# Varying an antibody's contacts with a Bacillaceae MPN domain protein

The antibody Fv studied here covers a mixed surface on an MPN domain-containing protein from Bacillaceae. Two loop regions present charged and aromatic side chains, while nearby helices and strands supply hydrophobic ones. Every statement about binding rests on a computed assessment of a predicted structure, and nothing was measured.

Target sequence: MTKDKLIIPESCYKVIMEHGRSNLPYESCGLVSGKGRHVQTVWKLVNEIKSDRRYFVGEKVIERTLEQIDKKKEKVIAIYHSHPATEPIPSSYDIVNHPNDELVMMIISYKSDKPQLKCYRVHNKTYNECLFLIDPNS

Starting Fv: VH: QVQLVQSGAEVKKPGASVKVSCKAFGYLFTMFFMHWVRQAPGQGLEWVGWILPASGNTNYAQKFQGRVTMTRDTSISTAYMELSRLRSDDTAVYYCARNHSFQSAFGIWGQGTMVTVSS VL: DIQMTQSPSSVSASVGDRVTIACRASESVDQDLNWYQQRPGKAPQLLIYAAKLLHSGVPSRFSGSGSGTDFTLTINSLQPEDFATYYCQQSFGLPFTFGGGTKLEIK

This is the structural model for those sequences.
Amino acid sequence: MTKDKLIIPESCYKVIMEHGRSNLPYESCGLVSGKGRHVQTVWKLVNEIKSDRRYFVGEKVIERTLEQIDKKKEKVIAIYHSHPATEPIPSSYDIVNHPNDELVMMIISYKSDKPQLKCYRVHNKTYNECLFLIDPNS
Amino acid sequence: QVQLVQSGAEVKKPGASVKVSCKAFGYLFTMFFMHWVRQAPGQGLEWVGWILPASGNTNYAQKFQGRVTMTRDTSISTAYMELSRLRSDDTAVYYCARNHSFQSAFGIWGQGTMVTVSS
Amino acid sequence: DIQMTQSPSSVSASVGDRVTIACRASESVDQDLNWYQQRPGKAPQLLIYAAKLLHSGVPSRFSGSGSGTDFTLTINSLQPEDFATYYCQQSFGLPFTFGGGTKLEIK
Repeated sequence: MTKDKLIIPESCYKVIMEHGRSNLPYESCGLVSGKGRHVQTVWKLVNEIKSDRRYFVGEKVIERTLEQIDKKKEKVIAIYHSHPATEPIPSSYDIVNHPNDELVMMIISYKSDKPQLKCYRVHNKTYNECLFLIDPNS
Repeated sequence: QVQLVQSGAEVKKPGASVKVSCKAFGYLFTMFFMHWVRQAPGQGLEWVGWILPASGNTNYAQKFQGRVTMTRDTSISTAYMELSRLRSDDTAVYYCARNHSFQSAFGIWGQGTMVTVSS
Repeated sequence: DIQMTQSPSSVSASVGDRVTIACRASESVDQDLNWYQQRPGKAPQLLIYAAKLLHSGVPSRFSGSGSGTDFTLTINSLQPEDFATYYCQQSFGLPFTFGGGTKLEIK
């Protein structure tokens, strides 16, 4: 199981964290792109429903975002969403509905005072942690 | 334009196999699951399974496990569904469909491929 | 498997009428319920996803409601192009499953 340890710039982490905080008590979601294991860009998406356990994004928004990622010569690395009130652990729903098993699932939790980020790889109804590093000089 | 174009109608005898193709246009083929859904004449819709083109990973409805194989060729943006040991009750229109956004709703459908199994 | 039950199986109505179609799941599917329209000889087309969100290009006379096990599709002021078969589908769990359909016919 070598899985790339993701390298996440601190600036990108802060975008994810602030997006999740501003969307409380509802789930936030977005895409993360870059090159190889190096995250470069966070793409905040608007959750179309008010839910603390689900997110939905319009098809045209996803298509435009994917086109923008391609134009930047980047690849989608991960999909993130938040858990406003629960641990950063995938639910049964998260596992079943993870839209692409080549993508990392990032979950940022606000259950504790300090947000907690975890990353996972999902295959065939199971998951395991994906290691990552926040790069403070970025 | 985002679209899915399927192979033409097939007539098969019981016990044979059929392979239906679905060519994708206008979107990043490897990014989205491709689903297969069938509809027997005058009947409702039945999910057969999905494939993720990026990995080749599949999930089949239990009813079809052991008889269906889904594959893809990413170089030509084409998905395939093969159904073996055909029976007369496999007579149906077979659709490929792409999920809407990142939900498992089916927003883009192929035109359908009629597969007729007759003795 | 999660079983989806639609009612009625068919309905006759006139242009301008309001029609309501019900869909019941055998267990909770939360808000993961989608609606499709299928005209004769055509592939299905997505109308509503996430129980109540209109797919792009769908007229506002269509609406969806419900959560958990009980869902409703409502068509206000029917138009001639609305006479078709309607299917619900759950996307909460595998295998994804459809209702048996509701055929909407002109009276």

Antibody residues carry H: for the heavy chain or L: for the light chain, and target residues have no prefix. Numbering is sequential along each chain. Each candidate makes one substitution in the incumbent, the best design so far, and is compared with it.

## CDR-H3 beside the Glu59 helix

H:R98N leaves predicted binding about the same, so the starting design stays. H:Arg98, at the base of CDR-H3, forms salt bridges with Glu59 and Glu63, whereas asparagine holds no lasting contact. H:Ser101 also loses its hydrogen bond to the Val57 backbone. A new hydrogen bond from H:His100 to Glu63 may partly offset these losses.

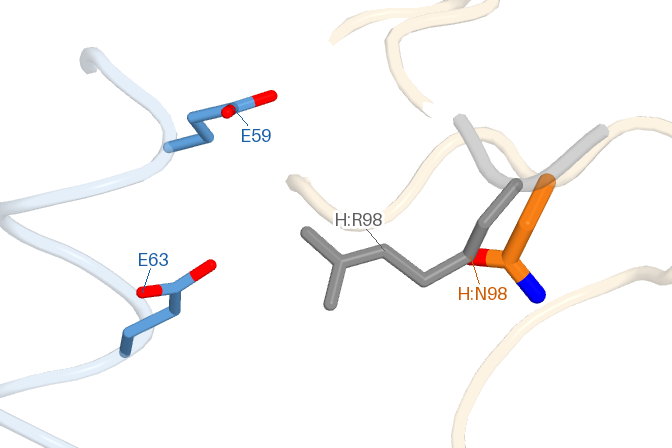
H:R98N near Glu59 and Glu63, with the old side chain in gray, the new one in orange and target residues in blue. Here and below, any dashes link polar atoms that lie close in one sampled model; some don't hold up in repeat predictions, and the text doesn't count them.

H:H100L, in the same loop, is predicted to bind worse and is dropped. The histidine only grazes Glu59, and the leucine candidate cannot be placed on the target with confidence. A polar residue may suit this acidic neighborhood better, but there are no reliable new contacts to support that inference.

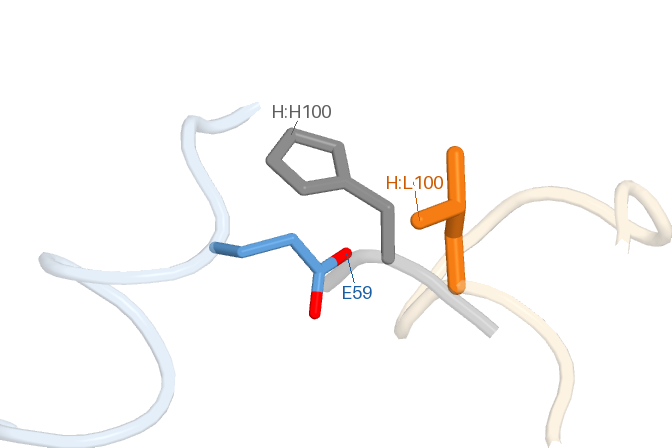
H:H100L beside the target's Glu59.

## CDR-L1 and CDR-H1 at Tyr93 and Pro99

With L:D32V, the antibody is predicted to bind far better, and this candidate becomes the incumbent. The CDR-L1 aspartate pairs with Arg54 and rests against Tyr93. Valine gives up the salt bridge and keeps the ring contact, plausibly a good trade because a nonpolar group costs less to withdraw from water than a carboxylate.

The heavy chain adjusts too. H:Ala54 meets Glu102, H:Phe102 reaches Leu45 and H:His100 hydrogen-bonds to the Glu59 backbone, while H:Met31 loses its backbone hydrogen bond to Asn100.

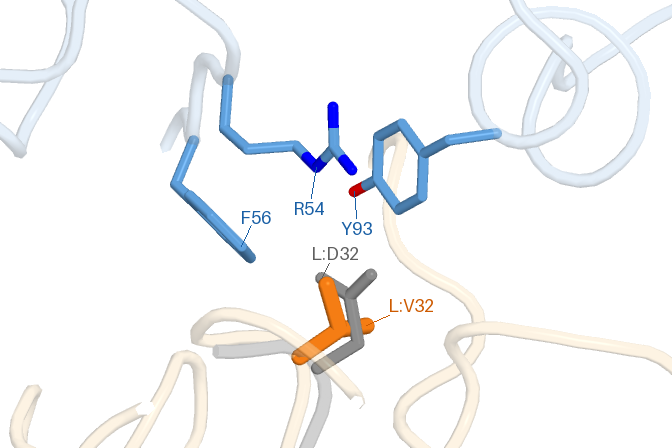
L:D32V among Arg54, Phe56 and Tyr93.

H:F33A in CDR-H1 is computed to be strongly favorable and is carried forward. Phenylalanine lies against His98 and Pro99, whereas alanine only brushes Pro99. Elsewhere, H:His100 gains contact with Gly58 and L:Tyr49 with Phe56, while H:Phe102 leaves Val57. Removing the ring may let the surrounding loops settle more comfortably, since a side chain can touch the target and still be in the way.

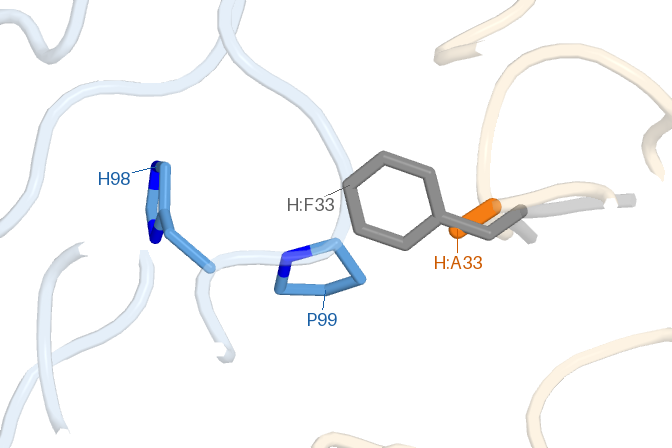
H:F33A next to His98 and Pro99.

## Around Phe56 and Lys60

H:Q103S in CDR-H3 makes little difference to predicted binding and is not kept. Serine sits against Phe56 as glutamine does, which suggests that this contact does not need the longer side chain.

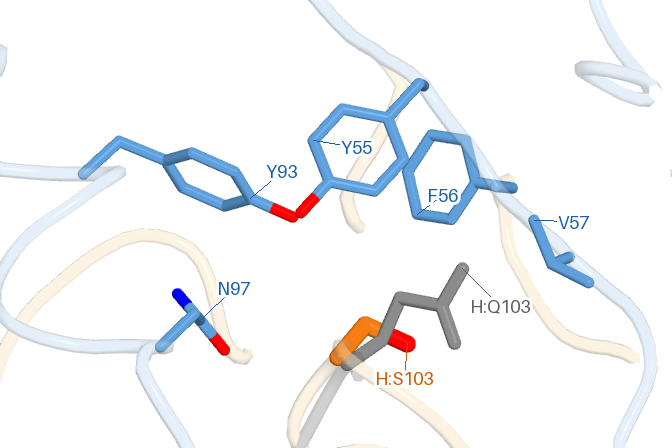
H:Q103S with Tyr55, Phe56, Val57, Tyr93 and Asn97.

H:Q103D, at the same position, is predicted to bind better and joins the incumbent. Aspartate also lies against Phe56, while H:Arg98 loses its salt bridge to Glu63 and H:His100 parts from Gly58 and Glu59. These contacts do not explain the gain. Because shortening to serine is neutral, the charge or shape of aspartate may be what matters.

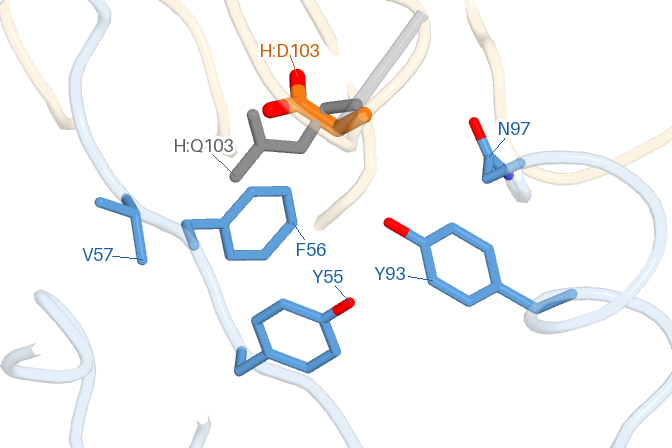
H:Q103D with Phe56 and the nearby Tyr55, Val57, Tyr93 and Asn97.

The model rates L:S56T in CDR-L2 about level with the incumbent, which stays. Both small hydroxyl residues touch Lys60, and threonine's extra methyl group finds no new partner.

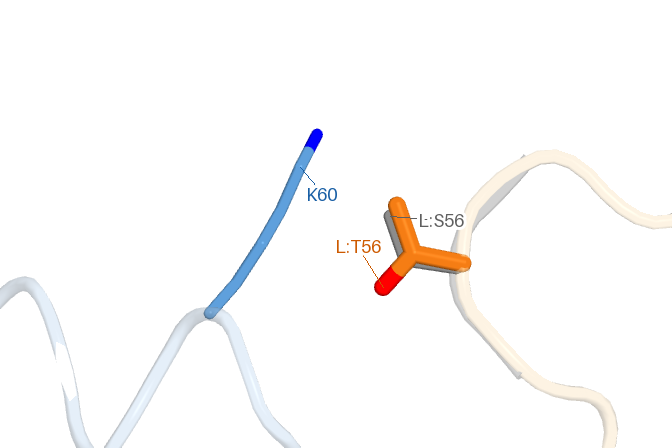
L:S56T beside Lys60.

L:Y49S makes the antibody less likely to bind, by the model, so tyrosine is retained. This framework residue borders CDR-L2, hydrogen-bonding to Glu48 and packing against Phe56. Serine loses the bond and scarcely reaches the ring. Contacts from L:Leu53 to Glu48 and from L:His55 to Glu59 also disappear. H:His100 and L:Leu53 move onto Phe56, but apparently cannot replace tyrosine's reach and aromatic surface.

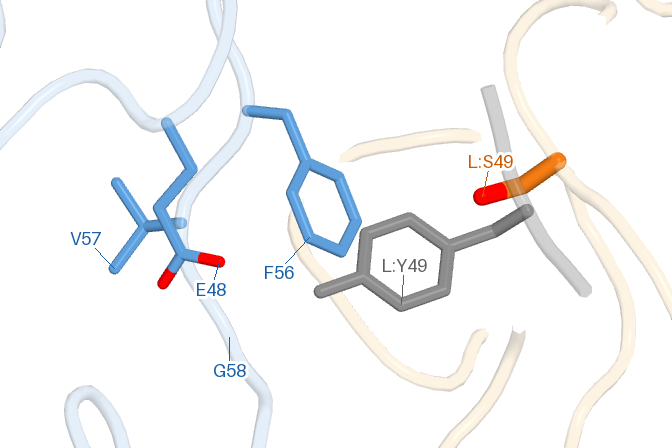
L:Y49S with Glu48, Phe56, Val57 and Gly58.

## The light chain along Ile49 and Arg54

L:F92L in CDR-L3 is computed to be roughly neutral and is set aside. Phenylalanine skims Arg54, Tyr93, Val96 and Asn97, while leucine settles against Tyr93. One firmer contact seems to be worth about as much as the glancing ones.

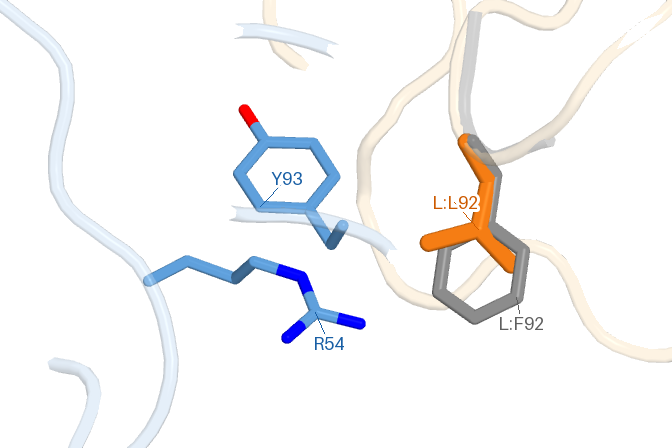
L:F92L near Arg54 and Tyr93.

For L:F92D, predicted binding again hardly moves, and the incumbent stands. Aspartate replaces the light contacts with a salt bridge to Arg54, but L:Asp30 loses its own bridge to that arginine. L:Asp30 and L:Val32 now pack against Arg54, and H:His100 against Glu59. The arginine has in effect changed partners, which may be why nothing is gained.

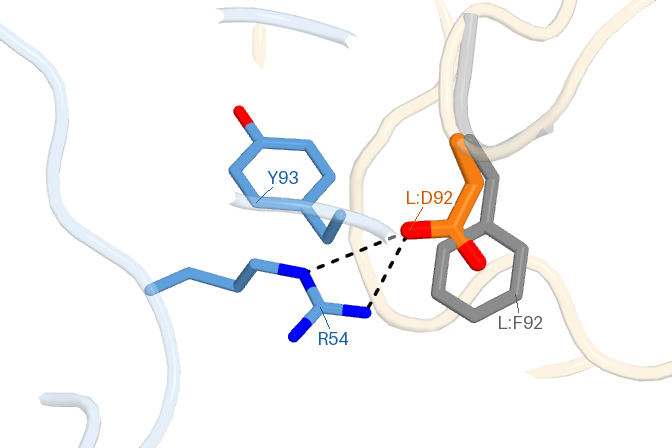
L:F92D with Arg54 and Tyr93.

L:A50F in CDR-L2 is predicted to bind far worse and is rejected. Alanine fits against Phe56, while phenylalanine contacts Ile49 and Arg54 instead. The incumbent's hydrogen bond from L:Tyr49 to Glu48 is lost, as are its backbone-to-backbone hydrogen bond between H:Ala33 and Pro99 and the packing of H:Phe32 against Ile62.

H:Arg98 regains Glu63, and H:His100 and H:Ser101 reach Phe56, without rescuing the candidate. Changes across both chains suggest that the added bulk shifts how the whole Fv sits.

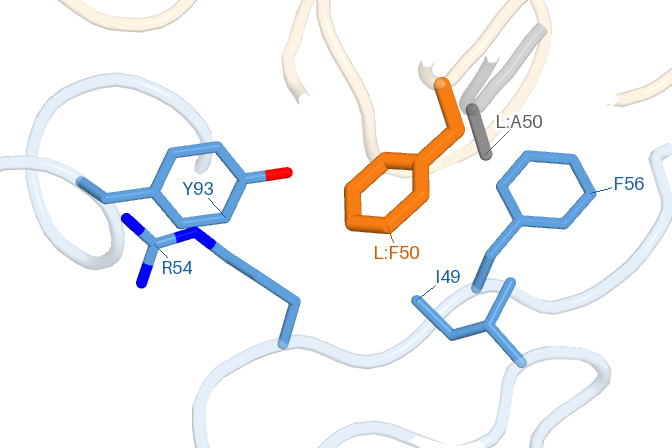
L:A50F among Ile49, Arg54, Phe56 and Tyr93.

L:A50M is computed to be strongly unfavorable too, so alanine stays. Methionine gives up Phe56 and makes only slight contact with Ile49. The same hydrogen bonds to Glu48 and Pro99 vanish, and L:Leu53 leaves Glu48, although H:Arg98 regains Glu63 and H:His100 meets Phe56 and Glu59. When a flexible chain and a rigid ring both fare this poorly, size is the likely cause.

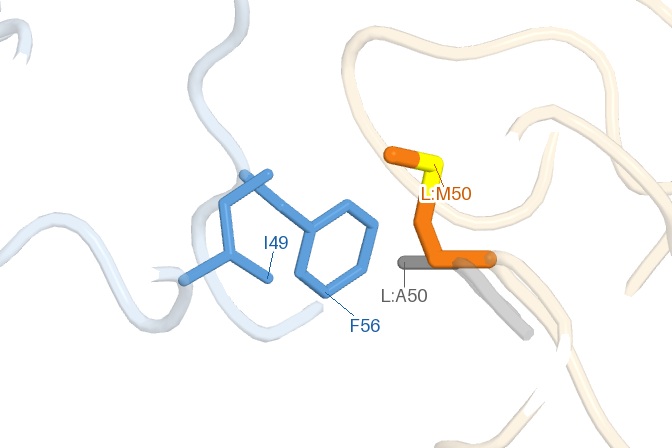
L:A50M beside Ile49 and Phe56.

By the model, L:Q31V in CDR-L1 is about as likely to bind as the incumbent, and it is not adopted. Glutamine touches Ile49, whereas valine touches Phe56, and the salt bridge from H:Arg98 to Glu63 returns. The exchange appears to be an even one.

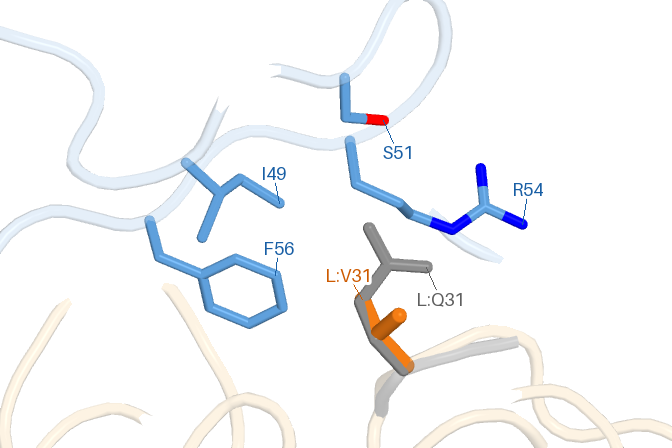
L:Q31V with Ile49, Ser51, Arg54 and Phe56.

## The hydrophobic patch and its flanking loops

H:S101H in CDR-H3 brings no clear change in predicted binding, and serine remains. Its hydrogen bond to the Val57 backbone gives way to histidine packing against Ile62 and Pro99. H:Leu28 gains contact with Leu66, H:Leu52 meets Pro99 and H:Arg98 pairs with Glu59, but H:Ala33 loses its backbone bond to Pro99. The added contacts may simply balance the lost hydrogen bonds.

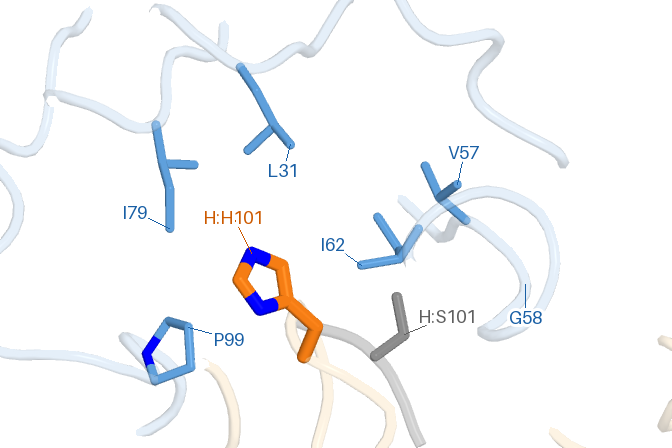
H:S101H among Leu31, Val57, Gly58, Ile62, Ile79 and Pro99.

Back in CDR-L3, L:F92R is predicted to bind about as well as the incumbent and is passed over. In place of phenylalanine's faint contacts, arginine hydrogen-bonds to the target's Ser92 and lies against Tyr93. It also brings a positive charge close to Arg54, and that repulsion may cancel the benefit.

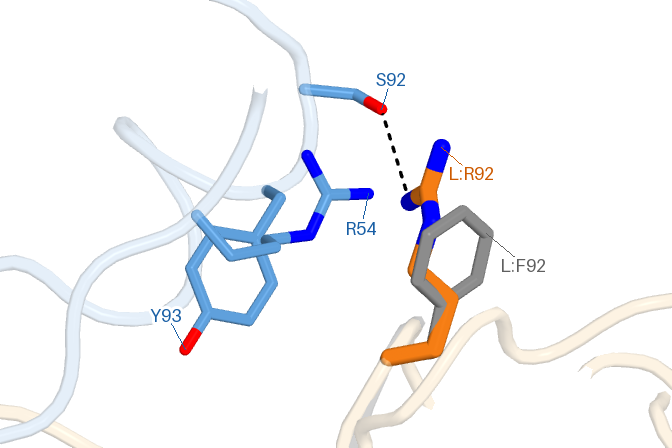
L:F92R near the target's Arg54, Ser92 and Tyr93.

L:D30W in CDR-L1 comes out neutral in the model, leaving the incumbent in place. Tryptophan trades the salt bridge with Arg54 for packing against Arg53 and Arg54. Meanwhile, L:Ser56 hydrogen-bonds to Lys60 and L:Phe92 settles on Tyr93. Aromatic rings often associate well with arginine, which could make up for the missing charge pair.

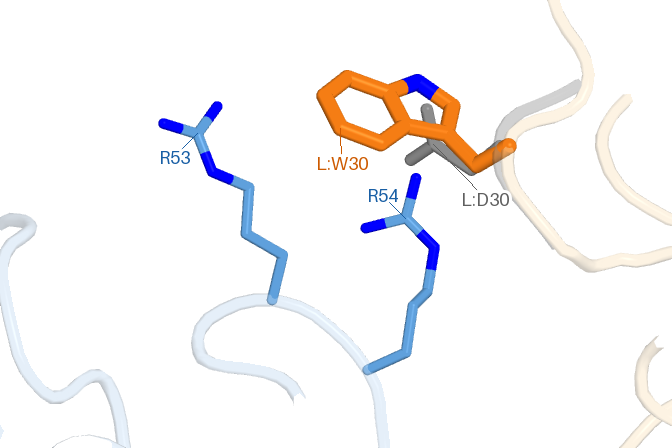
L:D30W beside Arg53 and Arg54.

Predicted binding is essentially unchanged by H:L52I in CDR-H2, so leucine is kept. Leucine contacts Asp101, and isoleucine contacts both Asn100 and Asp101. Moving the branch point seems to matter little against this polar loop.

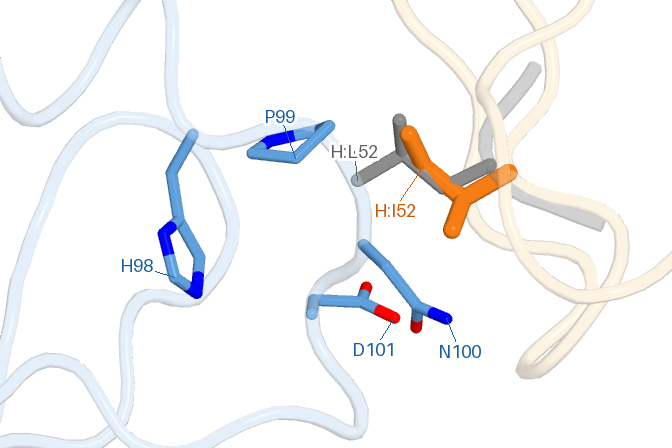
H:L52I along His98, Pro99, Asn100 and Asp101.

## The interface as a whole

The best design of the series carries L:D32V, H:F33A and H:Q103D. It is predicted to bind far better than the starting Fv, and its interface is modelled with confidence.

Final Fv: VH: QVQLVQSGAEVKKPGASVKVSCKAFGYLFTMFAMHWVRQAPGQGLEWVGWILPASGNTNYAQKFQGRVTMTRDTSISTAYMELSRLRSDDTAVYYCARNHSFDSAFGIWGQGTMVTVSS VL: DIQMTQSPSSVSASVGDRVTIACRASESVDQVLNWYQQRPGKAPQLLIYAAKLLHSGVPSRFSGSGSGTDFTLTINSLQPEDFATYYCQQSFGLPFTFGGGTKLEIK

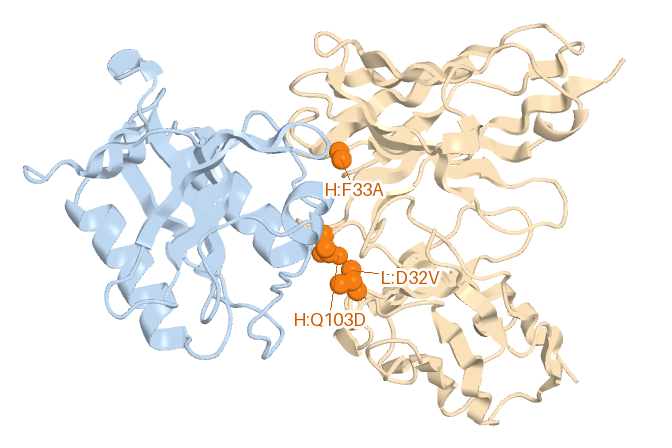
The whole final complex, with the target in pale blue, the antibody in pale orange and side chains that differ from the start as orange spheres.

In this model, H:Phe102 lies among Leu31, Tyr55, Ile62, Ile79 and Pro99, while H:Met31 and H:Phe32 cover Leu66. H:Ser55 and H:Asn57 hydrogen-bond to Asp101, and H:Ser104 to Asn97. These residues appear to carry much of the interface, although no candidate tests them.

Around them, the predictions favor a compact nonpolar residue at L:32 against Tyr93 and a small one at H:33, where the backbone can meet Pro99. Near Phe56 they favor aspartate at H:103, alanine at L:50 and tyrosine at L:49, which also reaches Glu48. They tolerate varied chemistry at L:92 and either aspartate or tryptophan at L:30. They argue against leucine at H:100, serine at L:49 and, most strongly, aspartate at L:32 or bulk at H:33 or L:50.